The target is a bacterial acylphosphatase, with this sequence: MPSIKRIHLIIHGIVQGVNFRFSTRQKALSLGLKGWVRNKKDGSVEAVAEGSEEAISEFIKWCNIGPEMANVTKVQIKEVTASSMLGKFSIEF

The starting binder is a nanobody, numbered sequentially rather than by an antibody scheme: EVQLVESGGGLVQTGDSLRLSCAASGSTSGINAWAWFRQAPGKQRELVARVTISGSTKYADFAKVRFTISRDTAKQTVYLQMSSLRPEDTAVYYCAVDKGDLEYWGQGTQVTVSS

Co-folded model of the target and the binder:
Amino acid sequence: MPSIKRIHLIIHGIVQGVNFRFSTRQKALSLGLKGWVRNKKDGSVEAVAEGSEEAISEFIKWCNIGPEMANVTKVQIKEVTASSMLGKFSIEF
Amino acid sequence: EVQLVESGGGLVQTGDSLRLSCAASGSTSGINAWAWFRQAPGKQRELVARVTISGSTKYADFAKVRFTISRDTAKQTVYLQMSSLRPEDTAVYYCAVDKGDLEYWGQGTQVTVSS
């Protein structure tokens, strides 16, 4: 059976004010992922993404790079239990 | 830089309606989303409602029936129409926008609902 995977990411670096959340949404939508992305007060970007293992793998690769203006220095990833339903990938506050 | 000024708050009675306004000024091109948050004494700030540039809306559970977010794009203004107000709606209401991958926040407007 194809497995559905949900991950929680914290993305560190020069990642706010560089179009990261918009670009993340576009990438997630292109991969058919559900979830969300937001800016954290400490300057990092937080995301939750859910979808096929293949789509999640590609998403993680992209998050380690980010958009052109970003400088990603660390990505913390945790696989999480899919306990609540996620909608179409959205940018959150 | 975007500056946000909320208005329309005040003291009202249980059951009343109130419309909050948030006027955006400065460099307002490129705003992708508008939101209202509120913070009651001793509580964490919470989302009330959000609307995106595409028109997609999201409401907190307590707001889904009683509150409506809307925009006047010509005036660079976002509104929160609140109806059937209750004492638990007492809070400082903040306007926020998402522009250029950053959030901008207003100073807040007090809403007090008496029984």
């Amino acid at each position: 059976m194809p497995s559905i995977k949900r991950i929680h990411l914290i993305i560190h670096g020069i990642v706010q004010g560089v179009n990261f959340r918009f670009s993340t949404r576009q990438k997630a939508l292109s991969l058919g992922l559900k979830g969300w992305v937001r800016n954290k007060k400490d300057g990092s970007v937080e995301a939750v993404a859910e979808g096929s293992e293949e789509a999640i793998s590609e998403f993680i690769k992209w998050c380690n790079i980010g958009p052109e203006m970003a400088n990603v220095t660390k990505v913390q990833i945790k696989e999480v239990t899919a306990s609540s339903m996620l909608g179409k990938f959205s940018i959150e506050f | 830089e975007v500056q946000l000024v909320e208005s329309g708050g005040g003291l009202v009675q249980t059951g009343d309606s109130l419309r909050l306004s948030c006027a955006a000024s400065g460099s307002t091109s490129g705003i992708n989303a508008w939101a209202w948050f509120r913070q009651a004494p001793g509580k964490q700030r919470e989302l009330v409602a959000r609307v995106t540039i595409s028109g997609s809306t999201k409401y907190a559970d307590f707001a889904k029936v009683r509150f409506t977010i809307s925009r006047d794009t010509a005036k660079q203004t976002v509104y929160l129409q609140m109806s059937s107000l209750r004492p638990e709606d007492t809070a400082v209401y903040y306007c926020a926008v998402d522009k250029g991958d950053l959030e901008y926040w207003g100073q807040g407007t007090q809403v007090t609902v008496s029984s």

The site combines a helical patch of the target (Phe20, Arg21, Phe22, Arg25) with loop residues, including Gly17 to Asn19 and Ser90 to Phe93. Initially, several binder side chains surround target Phe93, while binder Asp98, Asp101 and Glu103 form salt bridges with target Arg21. All structures and effects on binding here are computed, not measured. Each variant is built on, and compared with, the best design so far, called the template.

Problem: Binder Arg50, in CDR2, rests against target Phe93. What does Arg50Gln do?

Solution: The variant outperforms the start in silico and becomes the template. The pose shifts, and Gln50 hydrogen-bonds to target Glu92 and the Phe93 backbone, which probably explains the gain. Binder Asn32 and Thr52 also reach target Ile91 and Ser90.

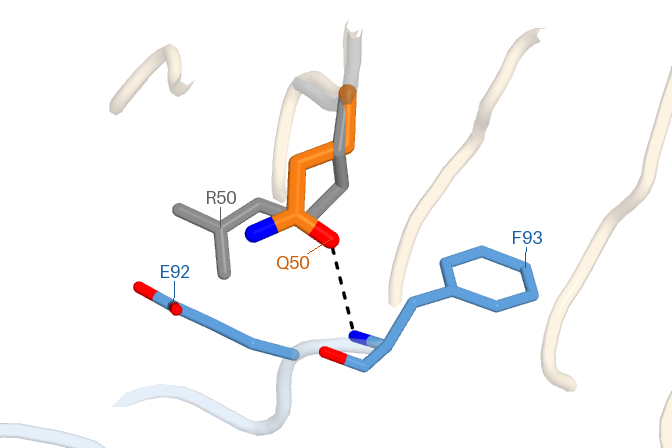
Arg50Gln beside target Glu92 and Phe93, with the old binder overlaid on the new pose (old side chain gray, new orange, target blue). In every panel, a dashed line is a polar contact in that particular model; the discussion ignores those that don't recur across predictions.

Problem: Binder Glu103, in CDR3, lies against target Phe93. How does the shorter acid of Glu103Asp fare?

Solution: It ranks far lower, with no reliable pose. Shortening may crowd its charge toward binder Asp98 and Asp101.

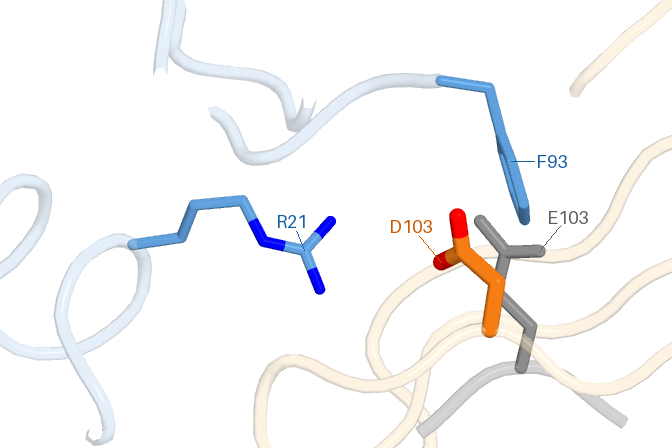
Glu103Asp with target Arg21 and Phe93.

Problem: What if Glu103Gln makes that same neighbor of target Phe93 neutral?

Solution: Predicted affinity increases, and the mutation is kept. Gln103 still touches Phe93, so the benefit may come from removing a charge from an acidic loop.

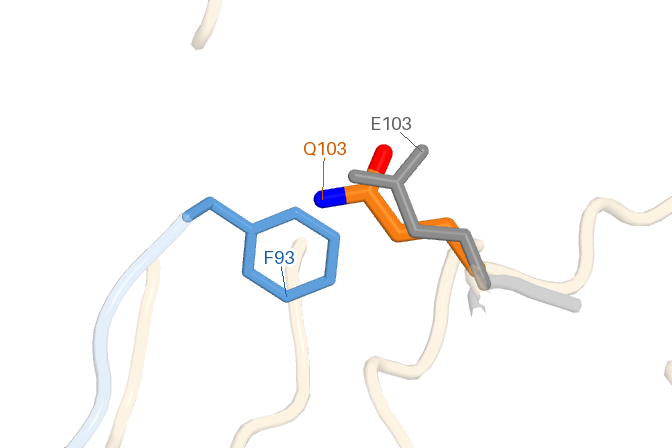
Glu103Gln with target Phe93.

Problem: Binder Asn32 touches target Ile91, Thr52 touches Ser90, Ile53 grazes Arg25, and Asp98 meets Arg21 and Phe93. What follows from combining Asn32Tyr, Thr52Val, Ile53Pro and Asp98Ala?

Solution: The predicted effect is strongly negative, and no dependable complex emerges. With all three CDRs altered, no single mutation can be blamed.

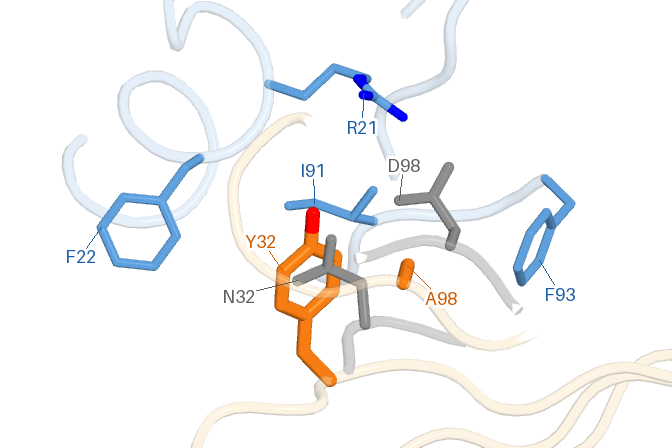
Asp98Ala and Asn32Tyr with target Arg21, Phe22, Ile91 and Phe93.

Problem: Binder Gln50 hydrogen-bonds to target Glu92 and the Phe93 backbone. How does Gln50Lys compare?

Solution: It underperforms badly in silico, leaving the pose uncertain. Lysine could in principle pair with Glu92, but like the original arginine, it seems to suit this spot less than a neutral amide that both donates and accepts hydrogen bonds.

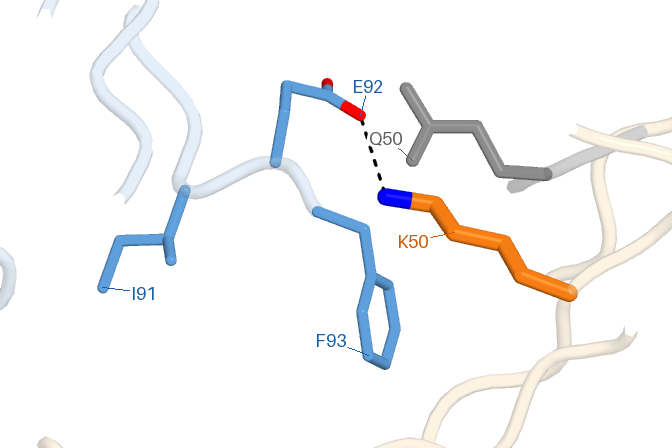
Gln50Lys with target Ile91, Glu92 and Phe93.

Problem: Binder Ser56 skims target Gly87, Asp98 meets Arg21 and Phe93, the Gly100 backbone bonds to Arg21, and Gln103 touches Phe93. What do Ser56Asp, Asp98Ile, Gly100Asn and Gln103Asp do together?

Solution: The variant ranks higher, and all four enter the template. Ile98 lies along target Ile91, Glu92 and Phe93, Asn100 touches Phe22, and Asp103 forms a salt bridge with Arg21; Asp56 stays peripheral. Their contributions cannot be separated, but Asp103 may now be acceptable because the acid at 98 is gone.

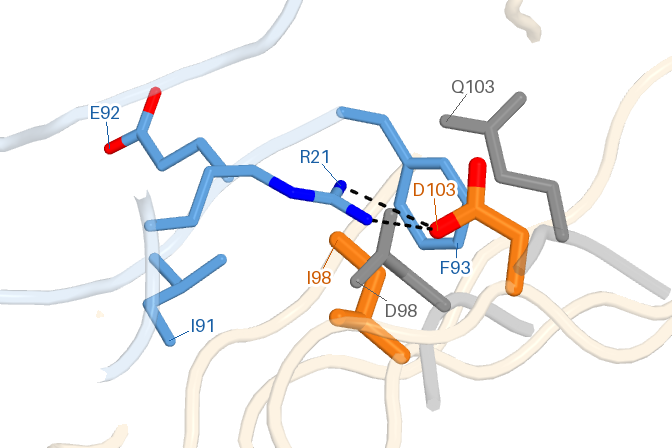
Asp98Ile and Gln103Asp with target Arg21, Ile91, Glu92 and Phe93.

Problem: In this template, binder Lys58 of CDR2 only brushes target Glu92 and Phe93. What is the effect of Lys58Phe?

Solution: Predicted affinity decreases sharply. Phe58 settles against target Ser90 in a shifted pose, and binder Ala33 and Gln50 lose their respective contacts with Phe93 and Glu92. A rigid ring may fit poorly where a flexible cation could complement Glu92.

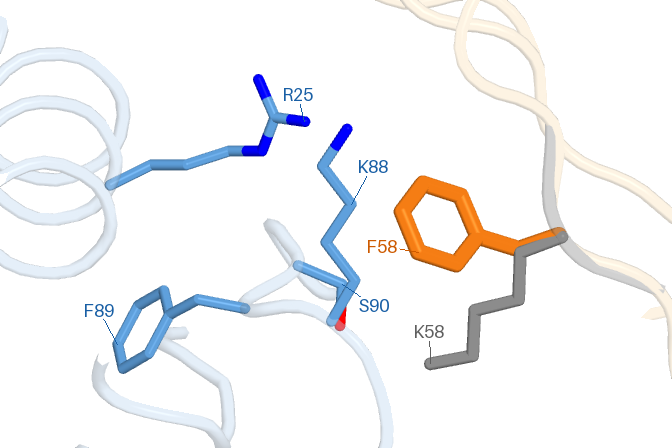
Lys58Phe with target Arg25, Lys88, Phe89 and Ser90, the old binder overlaid on the new pose.

Problem: Binder Thr52, in CDR2, sits against target Ser90. What happens with Thr52Asp?

Solution: The mutation is expected to hurt and is dropped. Asp52 holds no steady target contact, and the hydrogen bond from binder Gln50 to target Glu92 disappears. A charge here may disturb the neighboring fit.

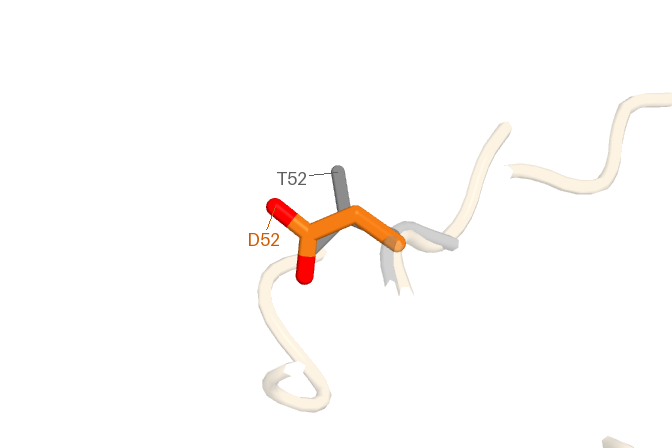
Thr52Asp, with the old binder overlaid on the new pose and no target residue near enough to draw.

Problem: Binder Leu102, in CDR3, hardly reaches target Arg21. Where does Leu102Asn rank?

Solution: It ranks about level, so the template stays. Asn102 is just as marginal, suggesting that this side chain contributes little.

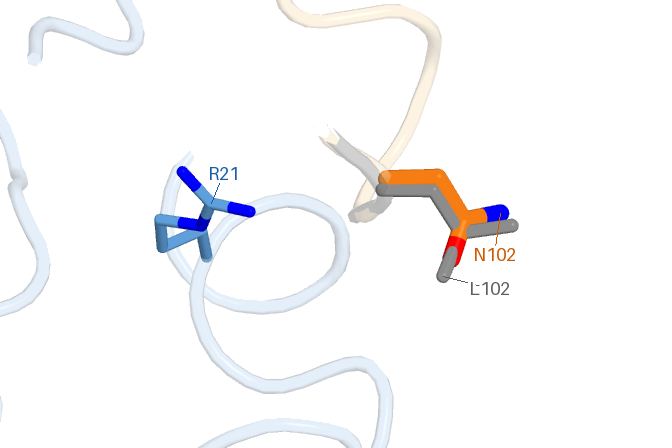
Leu102Asn with target Arg21.

Problem: Binder Asn32, in CDR1, touches target Ile91, and Leu102 grazes Arg21. What about Asn32Leu with Leu102Ile?

Solution: The predicted effect is positive, and both are carried forward. Leu32 nestles against target Phe22, Arg25 and Ile91, while Ile102 remains at the edge. Broader hydrophobic packing at 32 is a plausible cause, though that mutation is not tested alone.

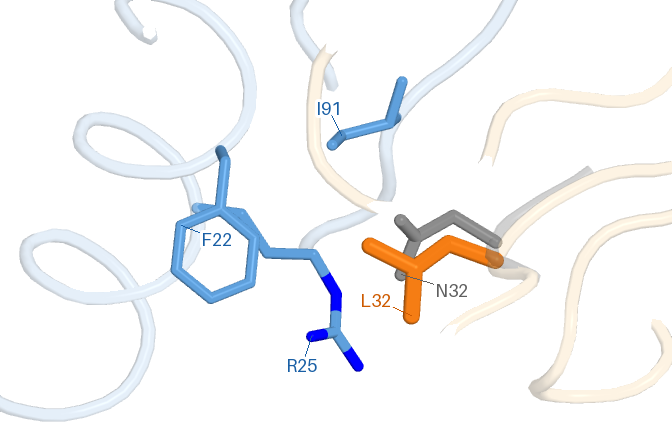
Asn32Leu with target Phe22, Arg25 and Ile91.

Problem: Binder Asp101, in CDR3, hydrogen-bonds to the backbone of target Asn19 and Arg21 and pairs with Arg21's charge. What does Asp101Gly do?

Solution: The variant falls far below the template in silico, without a credible pose. Glycine removes the carboxylate, which probably anchors CDR3 at the start of the target helix, and may also loosen the loop.

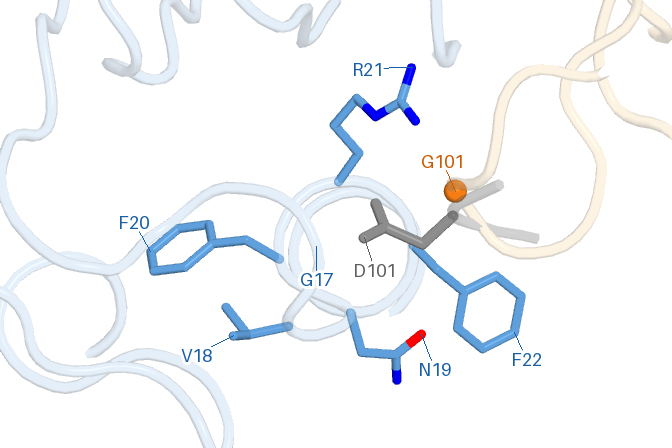
Asp101Gly with target Gly17 through Phe22, the variant overlaid on the template's pose.

Problem: Binder Thr52 still contacts target Ser90. How does Thr52Arg fare?

Solution: It ranks much lower, although Arg52 gains a hydrogen bond to Ser90 and a salt bridge with target Glu92. These contacts do not explain the loss. Taken with Thr52Asp, the result suggests a preference for a small, uncharged residue.

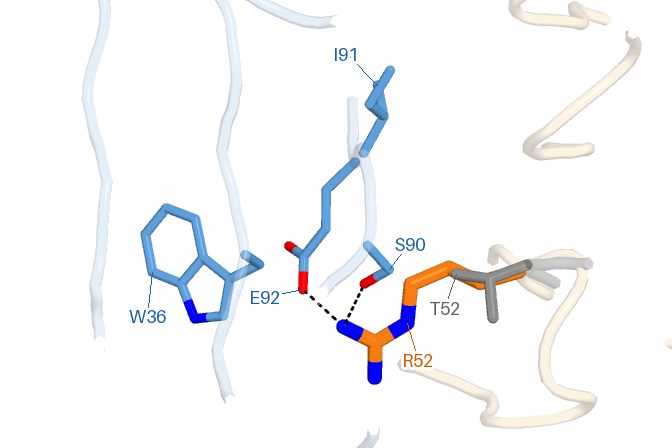
Thr52Arg with target Trp36, Ser90, Ile91 and Glu92.

Problem: Binder Ile98, in CDR3, covers target Ile91, Glu92 and Phe93. What comes of Ile98Met?

Solution: Predicted affinity decreases greatly. Met98 extends to target Arg21 and Phe22, but the pose shifts, pulling binder Leu32 off Arg25 and Ile91, and Ala33 off Phe93. Isoleucine's compact, branched shape apparently matters as well as its hydrophobicity.

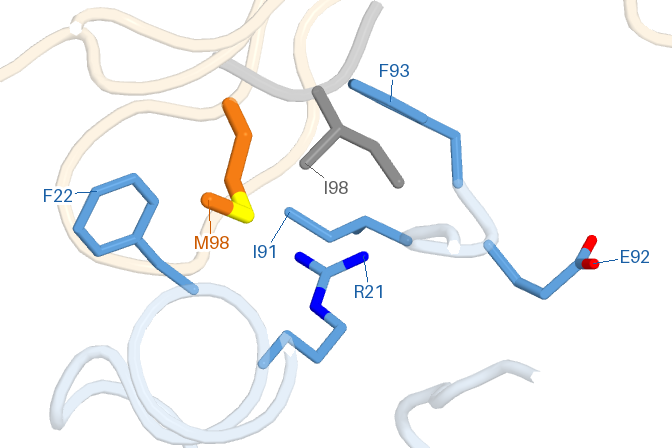
Ile98Met with target Arg21, Phe22, Ile91, Glu92 and Phe93.

Problem: Binder Asn100, in CDR3, leans on target Phe22. What does Asn100Glu change?

Solution: The predicted effect is roughly neutral, and Asn100 stays. Glu100 keeps the same contact, which seems not to require a particular polar group.

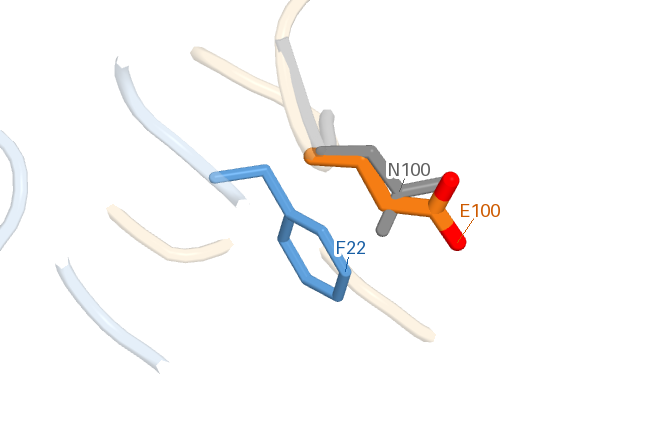
Asn100Glu with target Phe22.

Problem: Binder Leu32 touches target Phe22, Arg25 and Ile91, Ala33 touches Phe93, Ser54 skims Lys88, and Asp101 bonds to Asn19 and Arg21. How do Leu32Lys, Ala33Lys, Ser54Gly and Asp101Phe perform together?

Solution: They are expected to hurt severely, and no trustworthy pose is found. Losing Asp101 might suffice, given Asp101Gly, but lysines at hydrophobic contacts could also contribute.

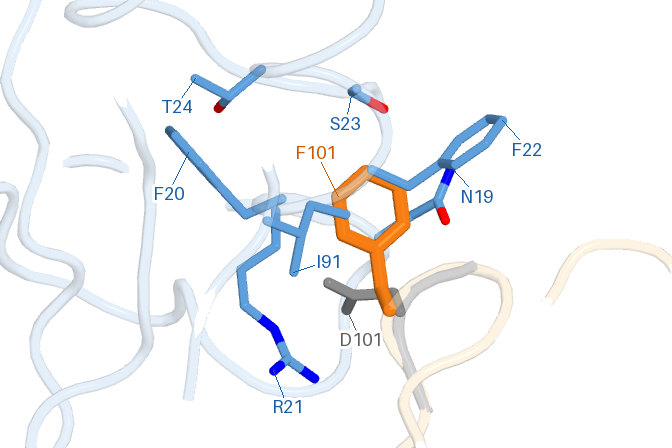
Asp101Phe with target Asn19 through Thr24 and Ile91, the variant overlaid on the template's pose.

Problem: Binder Ala33, in CDR1, abuts target Phe93, and Thr52 abuts Ser90. What results from Ala33Asp with Thr52Ile?

Solution: The pair underperforms by a wide margin in silico. Asp33 forms a salt bridge with target Arg25, which Ile52 merely grazes, while binder Leu32 loses Arg25 and Ile91. The new ion pair seems not to repay the lost packing, though either mutation could be responsible.

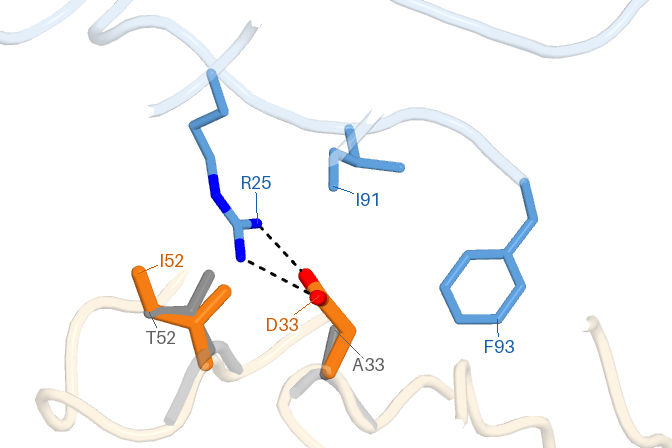
Ala33Asp and Thr52Ile with target Arg25, Ile91 and Phe93, the old binder overlaid on the new pose.

The best design overall carries Asn32Leu, Arg50Gln, Ser56Asp, Asp98Ile, Gly100Asn, Leu102Ile and Glu103Asp. It ranks far above the start in silico, with a confidently predicted interface.

Its sequence is: EVQLVESGGGLVQTGDSLRLSCAASGSTSGILAWAWFRQAPGKQRELVAQVTISGDTKYADFAKVRFTISRDTAKQTVYLQMSSLRPEDTAVYYCAVIKNDIDYWGQGTQVTVSS

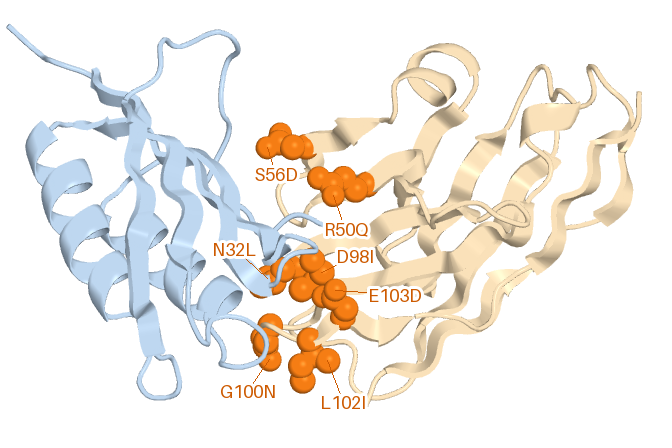
The whole final complex, target pale blue and binder pale orange, with side chains that differ from the start as orange spheres.

The predictions favor a binder that encloses target Phe93 with nonpolar residues, here Ala33, Ala35, Phe37, Ala96 and Ile98, while Leu32 covers target Phe22 and Ile91. Along the target's Ser90 to Phe93 stretch, they favor a neutral amide at binder 50, a small uncharged threonine at 52, and lysine at 58, which pairs with target Glu92 in the final model. At target Asn19 and Arg21, they favor Asp101, joined by Asp103 in designs where 98 is isoleucine. Binder positions 100 and 102 tolerate the substitutions tried.

The models argue against removing Asp101, placing charges at 50 or 52, a phenylalanine at 58, a methionine at 98, and aspartates at 98 and 103 together. An added salt bridge does not by itself raise predicted affinity, so each mutation is best judged by what it does to the surrounding contacts too.